Target, a bacterial DUF86 domain-containing protein: MLRRTLFMYDEKNLIYIFTMLECTEKCWIYTKSFSDANDLVRANEQKDLNAIISLFIAIGEESKKIDNNLKEDINIKLNWSEVAGMRDKISHNYRGVDQDILWAILQKDLSVLKNALIEMLKLIDNKSLIEEFLQSPYYKHLVYLKDIIK

Starting design, an 85-residue minibinder: SESALQRFARRQLASLGDDEPEARALVREALDVVSAVGEDLISGRQFLMLIINVRMYAKSDGDDSDENEAEIREVLAEIRALRRQ

Predicted structure:
């Protein structure tokens, strides 16, 4: 009883967290068939690359909307300025894409981001609202959260 | 079959009393707007914005209630514009 009334994070953060998690899962869904960055960048007249760039932009913009008190929670370890600039991290001169950075984001940094976002869900601890979101078709790729938030 | 928004709206209307006619009307308006446009044209983010702000409107008081209503109306205006495109 007493512990559950000490710190309450705003439920509106769930909008941004869910949006970023969905974008993260889509990044992996769209790229799972590629074995390296060069194939990804060249595929389908850059259709897959352009989809990833759009998702990186969405992740960065949503991250700016998360409350600072939640980002600064002792359990959350992430460089939020780098998340906000995710699209810019892969930029190269002459509008090119740095393939090594792109691949590192997909293979490593997104996993670190996902883990931090899941910790934020646990801190907000609103199981009924999360269940409501997961009952929709919009977030079918996030149904694994049911097992995490029990 | 019942959509996720229809189910949410049904639950909200069931929990709101007759002494909350403004809240009930707002829930009905949100459902009507989305139904008229087509739920498959609504983004997941718009769905989340509606769900959270309707839920908070029903629970909030005073100034917080006004902010939630404004957010709902802004999202509904975005959704209405989809039909005209």
């Amino acid at each position: 009883m007493l512990r559950r009334t000490l710190f309450m994070y705003d439920e509106k953060n769930l909008i941004y967290i869910f949006t970023m998690l969905e974008c993260t899962e889509k990044c992996w869904i769209y790229t799972k068939s590629f074995s390296d960055a060069n194939d990804l960048v060249r595929a389908n007249e850059q259709k897959d690359l352009n989809a990833i760039i759009s998702l990186f932009i969405a992740i960065g913009e949503e991250s700016k909307k998360i409350d600072n008190n939640l980002k600064e929670d002792i359990n959350i370890k992430l460089n939020w300025s780098e998340v906000a600039g995710m699209r810019d991290k892969i930029s190269h001169n002459y509008r090119g894409v740095d393939q090594d950075i792109l691949w590192a984001i997909l293979q490593k940094d997104l996993s670190v981001l996902k883990n931090a976002l899941i910790e934020m869900l646990k801190l907000i601890d609103n199981k009924s609202l999360i269940e409501e979101f997961l009952q929709s078709p919009y977030y079918k790729h996030l149904v694994y959260l049911k097992d995490i938030i029990k | 079959s019942e959509s996720a928004l229809q189910r949410f709206a049904r639950r909200q209307l069931a929990s709101l009393g007759d002494d909350e006619p403004e809240a009930r009307a707002l829930v009905r308006e949100a459902l009507d707007v989305v139904s008229a446009v087509g739920e498959d044209l609504i983004s997941g983010r718009q769905f989340l914005m509606l769900i959270i702000n309707v839920r908070m409107y029903a629970k909030s008081d005073g100034d917080d209630s006004d902010e939630n209503e404004a957010e709902i109306r802004e999202v509904l205006a975005e959704i209405r514009a989809l039909r005209r495109q």

The site on the target combined a hydrophobic patch (Ile15, Leu129 and Phe133), a loop running through Ser136, Tyr138 and Tyr139, and charged residues including Asp10, Glu11, Lys12, Glu62, Lys65 and Glu132. The starting binder laid helix 3 across the patch, while helix 1 and a loop met the target between Glu132 and Tyr139. All structures and binding effects here were model predictions, and experiments might show otherwise. Each mutant was made from, and compared with, the template: the leading design at that point, initially the starting one.

## Mutant 1: R11W/R45H

R11W/R45H was predicted to diminish binding sharply. In the template, binder Arg11 on helix 1 formed a salt bridge with target Glu132, and binder Arg45 on helix 3 formed one with target Glu62. Neither tryptophan nor a largely neutral histidine could supply the same charge. The mutant could not be placed reliably on the target, and the two effects could not be separated.

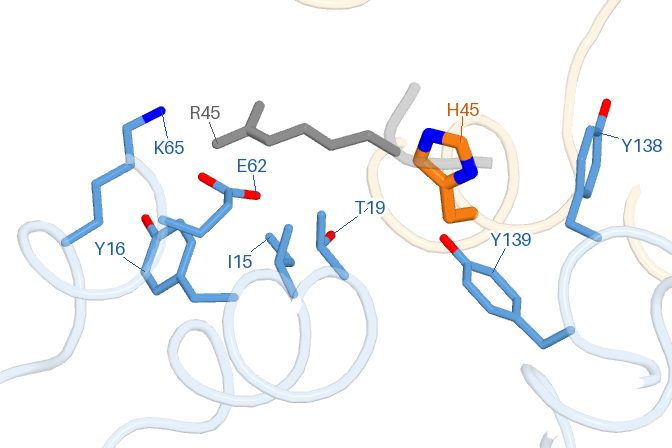
R45H laid onto the template pose near target Glu62 and Lys65, with the old side chain gray, the new one orange and target residues blue. Throughout, dashed lines are the polar contacts of just the one model drawn; only those that persist from model to model count as bonds in the text.

## Mutant 2: R55Y

Predicted affinity was much lower with R55Y. Binder Arg55, on helix 3, had hydrogen-bonded to target Ser128 and rested against target Leu129. The model found no dependable binding mode with tyrosine, whose rigid ring was probably a poor substitute for a flexible chain with a charged tip.

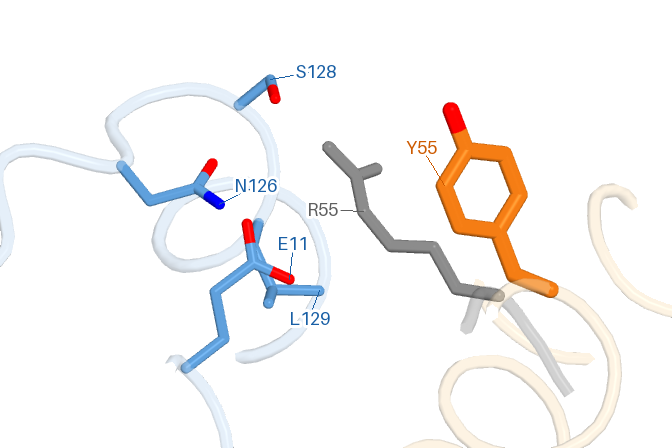
R55Y laid onto the template pose, with target Glu11, Ser128 and Leu129.

## Mutant 3: R7Y/L48E

The calculation strongly disfavored R7Y/L48E. Binder Arg7 had hydrogen-bonded to target Gln135, and binder Leu48, on helix 3, had sat against target Ile15, Phe133 and Tyr139. The mutant's placement was uncertain. Burying a carboxylate among hydrophobic residues is generally costly and was a plausible cause, although the loss of Arg7 may have contributed.

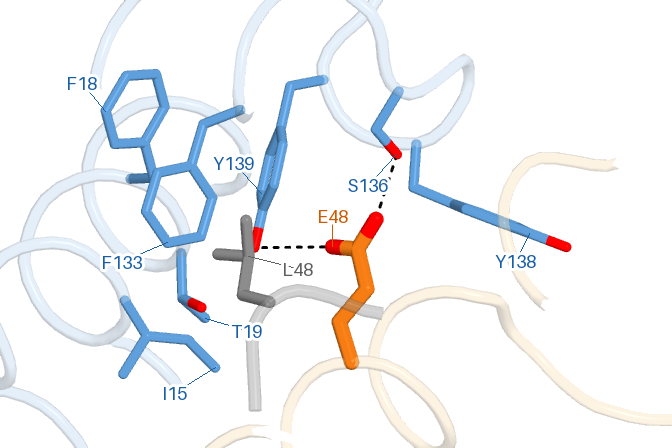
L48E with target Ile15, Phe133 and Tyr139.

## Mutant 4: I42Y

I42Y ranked far below the template. Binder Ile42, in the loop before helix 3, had made a backbone hydrogen bond to target Tyr138, whereas the tyrosine made no lasting contact and the binder shifted. Backbone bonds from binder Glu39 and Gly44 to target Tyr138 and Tyr139 were also lost, as was the contact of binder Ala4 with target Ser136. New contacts, including those of binder Leu5 and Gly38 with target Tyr138, apparently did not compensate.

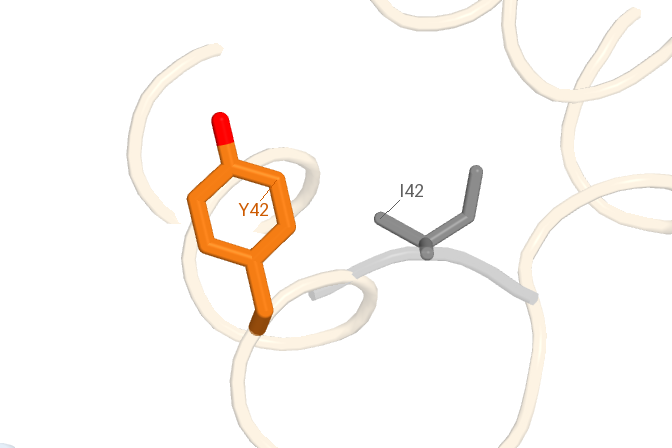
I42Y with the old binder laid onto the new pose, and no target residue close enough to draw.

## Mutant 5: R55F/E71L

By the model, R55F/E71L was much less likely to bind. Binder Phe55 lay against target Glu11 and Leu129 but could not make arginine's hydrogen bond to target Ser128. On binder helix 4, Glu71 had made no persistent contact, and leucine only grazed target Lys12. Together with R55Y, this suggested that an aromatic ring suited position 55 poorly, though a cost from E71L could not be excluded.

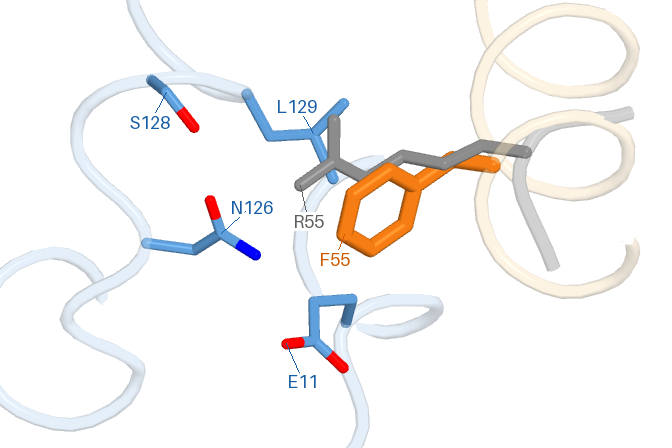
R55F with target Glu11, Ser128 and Leu129.

## Mutant 6: S43K/L48Y

S43K/L48Y lowered predicted affinity greatly, and no credible complex emerged. Binder Ser43, in the loop, had only brushed target Tyr138, while binder Leu48 had occupied the space beside target Ile15, Phe133 and Tyr139. Tyrosine may have been too large for that space, but the lysine was not tested separately.

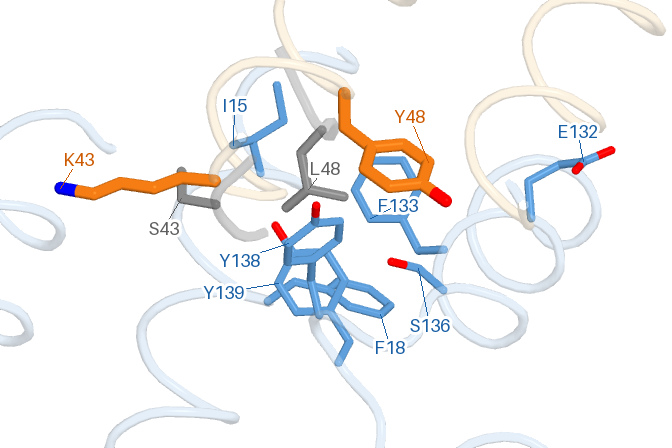
L48Y and S43K with target Ile15, Phe133, Tyr138 and Tyr139.

## Mutant 7: R45H

R45H alone was heavily disfavored by the calculation. Binder His45 contacted target Ile15 and made a backbone hydrogen bond to target Tyr139, but the salt bridge to target Glu62 was gone. Arginine's reach and charge therefore seemed to outweigh any repulsion from nearby target Lys65. This replacement could by itself have accounted for a large drop in mutant 1.

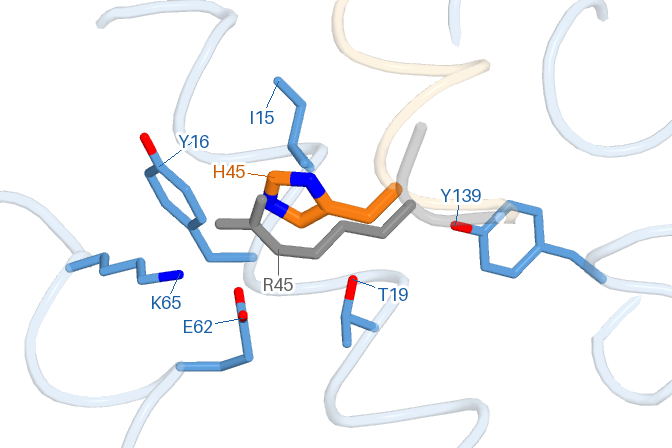
R45H with target Ile15, Glu62, Lys65 and Tyr139.

## Mutant 8: K59F

With K59F, the design ranked far lower. Binder Lys59, on helix 3, had been in only marginal contact with target Glu11, yet the phenylalanine mutant could not be positioned with any certainty. That contact did not explain so large an effect, although removing a positive charge near an acidic residue may have played a part.

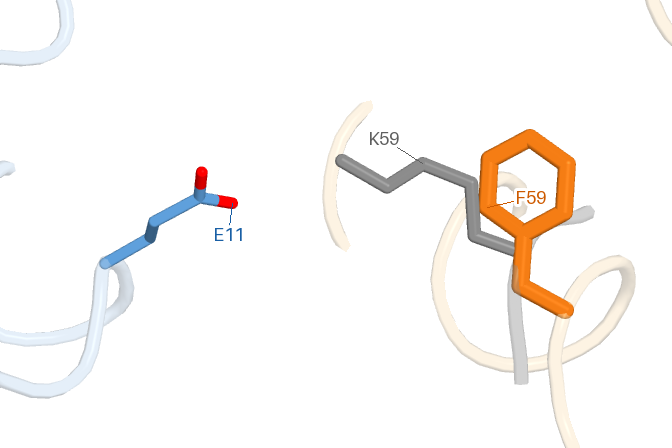
K59F laid onto the template pose, with target Glu11.

## Mutant 9: A4L/R45Y

A4L/R45Y was predicted to weaken binding severely, and its pose was unresolved. Binder Ala4, on helix 1, had rested on target Ser136, where leucine added bulk. Tyrosine at binder position 45 removed the charge that had paired with target Glu62. The latter was the likelier cause in light of R45H, but neither replacement was isolated.

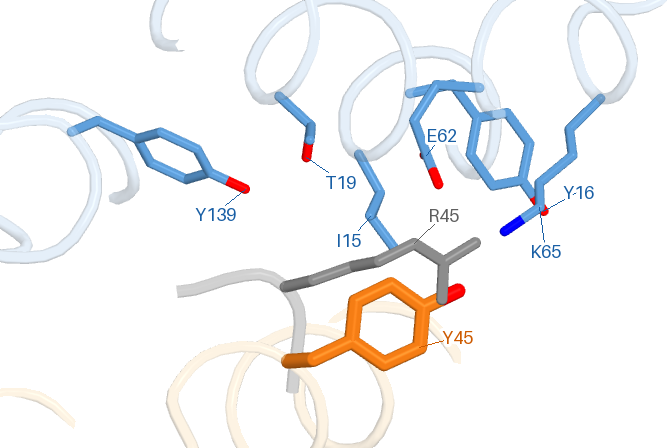
R45Y with target Ile15, Glu62 and Lys65.

## Mutant 10: A4H/M56N

A4H/M56N left predicted affinity about the same, and the template was retained. Binder His4 kept the contact with target Ser136 and hydrogen-bonded to the backbone of target Gln135. On helix 3, binder Met56 had lain against target Lys12, but the shorter asparagine scarcely reached it or target Glu11. A gain may have offset a loss, or both replacements may have mattered little.

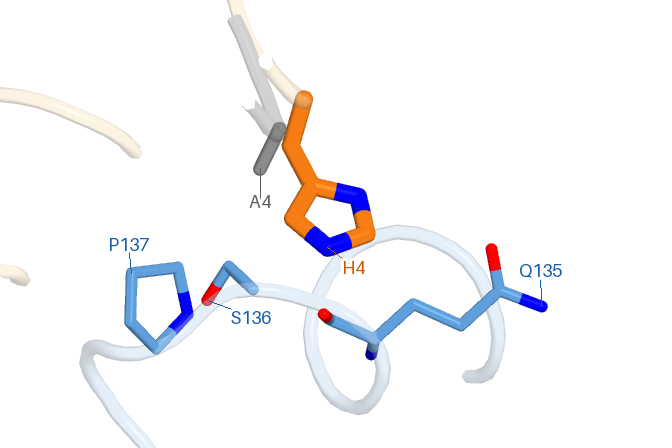
A4H with target Gln135, Ser136 and Pro137.

## Mutant 11: L48A

L48A was predicted to boost binding and became the new template. Binder Ala48 still met target Ile15 and Phe133, although it no longer reached target Tyr139, and binder Ile52 gained a contact with target Glu11. The smaller side chain may have let helix 3 settle more comfortably on the patch. A tight, nonpolar space would also fit the results for the mutants carrying glutamate or tyrosine here.

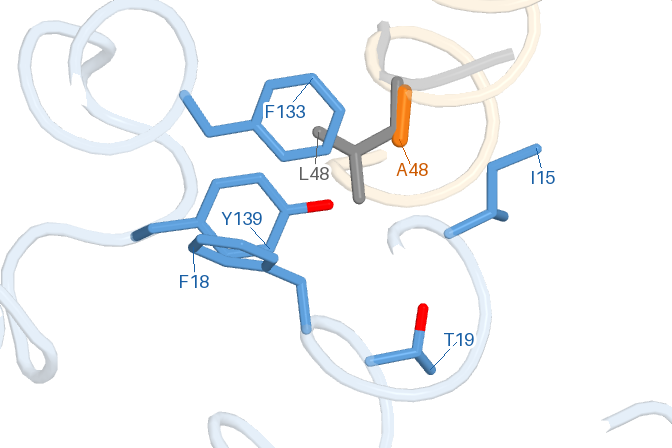
L48A with target Ile15, Phe133 and Tyr139.

## Mutant 12: D64E

D64E ranked about level with the L48A template and was not carried forward. Neither aspartate nor glutamate at this position on binder helix 4 engaged the target consistently. Lengthening a side chain away from the interface, with its charge preserved, would be expected to matter little.

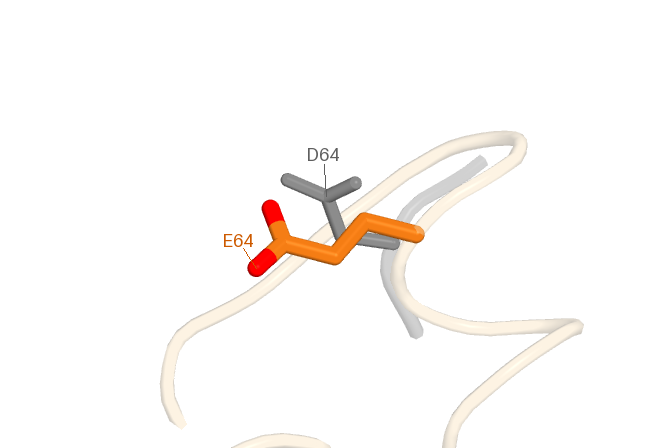
D64E, with no target residue close enough to draw.

## Mutant 13: F8L

Predicted affinity fell with F8L. The ring of binder Phe8, on helix 1, had lain against target Glu132, whereas leucine made only glancing contact. The broad aromatic face probably covered the glutamate's aliphatic portion better than the smaller, branched side chain could.

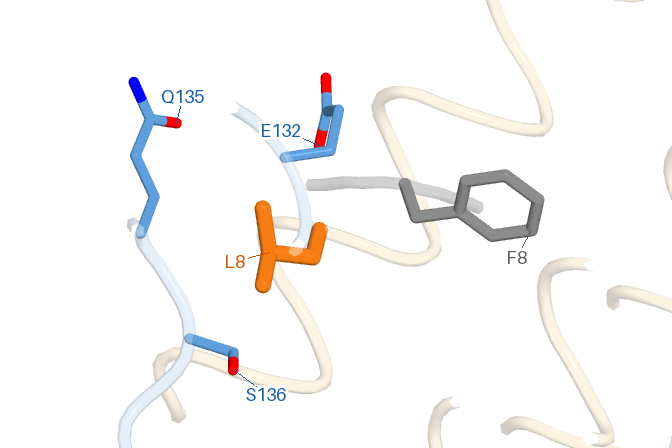
F8L with target Glu132, Gln135 and Ser136.

## Mutant 14: I52V

The calculation showed no clear preference for or against I52V, so isoleucine stayed. At this position on binder helix 3, valine kept contact with target Glu11, Lys12, Ile15 and Phe133 but lost target Leu14 and Leu129. Binder Arg55 also traded the salt bridge it made with target Glu11 in this template for a hydrogen bond to target Ser128. A slightly smaller branched hydrophobe appeared to cover the patch adequately.

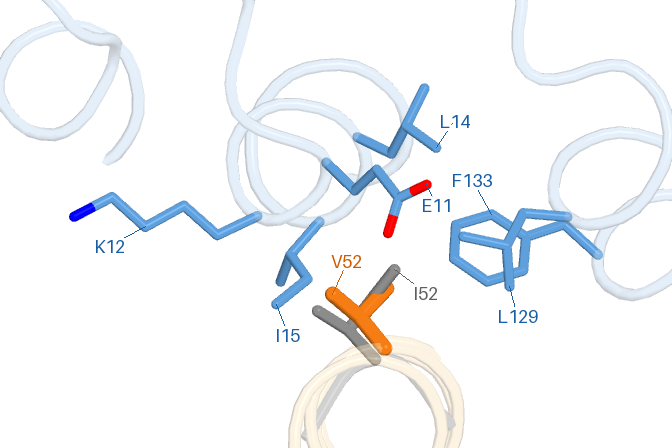
I52V with target Leu14, Ile15, Leu129 and Phe133.

## Mutant 15: F8K/I52H

F8K/I52H was far less likely to bind, by the model, which gave it no trustworthy placement. Lysine removed the binder ring that had covered target Glu132, and histidine put a polar ring where binder Ile52 had met target Ile15, Leu129 and Phe133. Either could have been responsible. The result gave no sign that a potential charge pair with target Glu132 could make up for the lost packing.

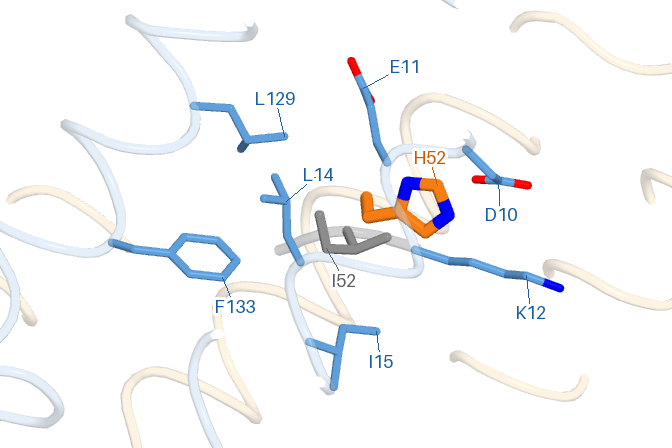
I52H laid onto the template pose, with target Ile15, Leu129 and Phe133.

## Mutant 16: I51V/M56Q

I51V/M56Q raised predicted affinity, and both replacements joined L48A in the template. Binder Val51, on helix 3, retained isoleucine's contact with target Phe133. Binder Met56 had only skimmed target Asp10 in the preceding template, whereas glutamine hydrogen-bonded to it and lay against target Glu11 and Lys12. An amide with more reach than the asparagine of mutant 10 plausibly suited this charged edge, but the gain could not be assigned to either replacement alone.

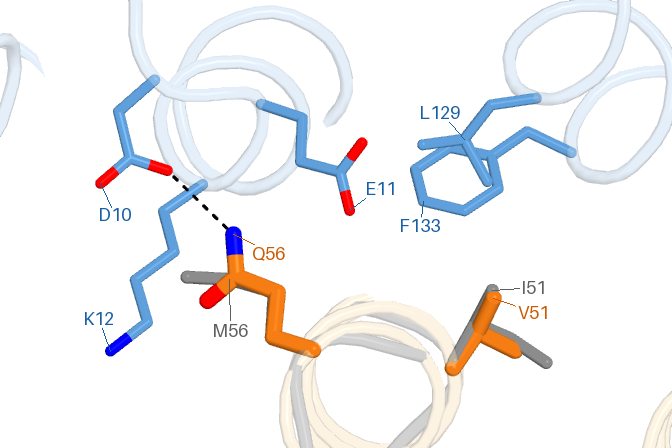
M56Q and I51V with target Asp10, Glu11, Lys12 and Phe133.

## Mutant 17: I52V

On the new template, I52V left the ranking essentially unchanged and was not adopted. Binder Val52 met the same target residues as isoleucine: Glu11, Lys12, Ile15, Leu129 and Phe133. This again suggested that the position could spare a methyl group while it remained hydrophobic.

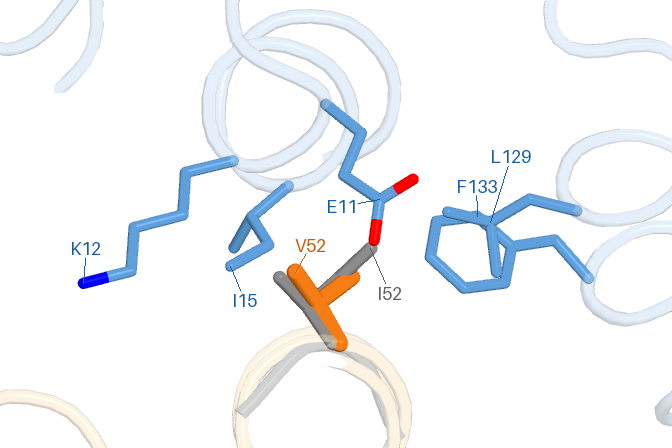
I52V with target Lys12, Ile15, Leu129 and Phe133.

## Mutant 18: I42Y/R45W

Predicted affinity dropped steeply with I42Y/R45W. Binder Tyr42 kept isoleucine's contact with target Tyr138 and added a backbone hydrogen bond to it. Binder Trp45, however, lay against target Ile15 and gave up the salt bridge to target Glu62, while binder Gln56 lost its hydrogen bond to target Asp10. Added contacts with target Gln135, Pro137 and Tyr139 seemingly did not offset these losses. Both positions had fared badly with a ring before, so both may have contributed.

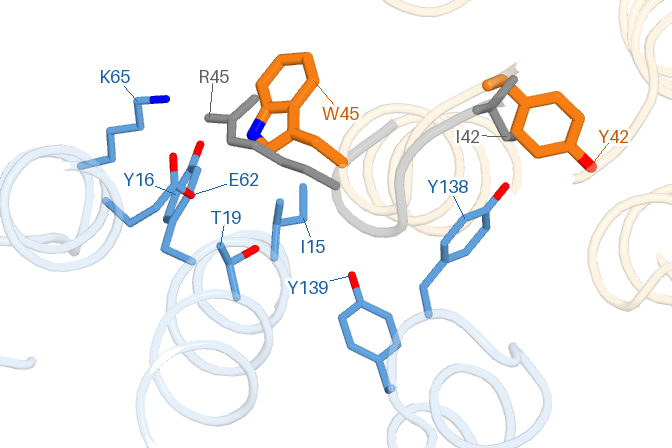
R45W and I42Y with target Ile15, Glu62, Tyr138 and Tyr139.

## The final design

The best design overall was mutant 16, carrying L48A/I51V/M56Q: SESALQRFARRQLASLGDDEPEARALVREALDVVSAVGEDLISGRQFAMLVINVRQYAKSDGDDSDENEAEIREVLAEIRALRRQ

It ranked far above the starting design, and its interface was predicted with confidence.

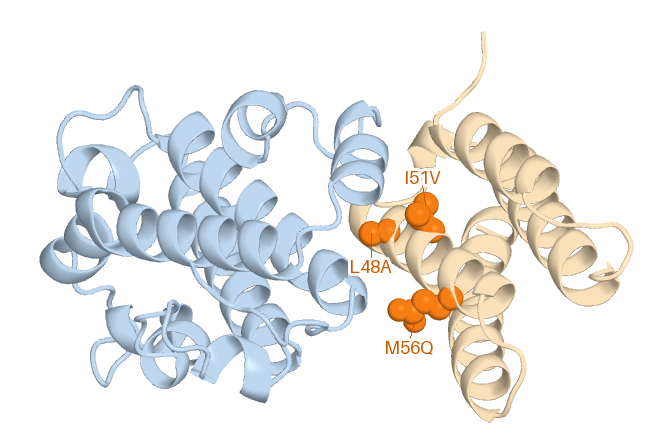
The final complex, with the target pale blue, the binder pale orange and the side chains that differ from the start as orange spheres.

The predictions favored a binder with compact, nonpolar side chains where helix 3 crossed target Ile15, Leu129 and Phe133: alanine at 48, valine alongside at 51, and isoleucine or valine at 52. Binder Phe47 and Met49 completed this patch but were not varied. Around it, the model preferred long charged or polar side chains, with binder Arg45 reaching target Glu62, binder Arg55 reaching target Glu11 and, as part of a paired replacement, binder Gln56 reaching target Asp10. It also favored keeping binder Phe8 against target Glu132, Lys59 near target Glu11, and Ile42 in the stretch whose backbone bonded to target Tyr138 and Tyr139.

The replacements to avoid, by these calculations, were aromatic rings at binder positions 42, 45, 55 and 59 and leucine at 8. On the weaker evidence of double mutants, the same held for a charged or bulky residue at 48 and a polar ring at 52.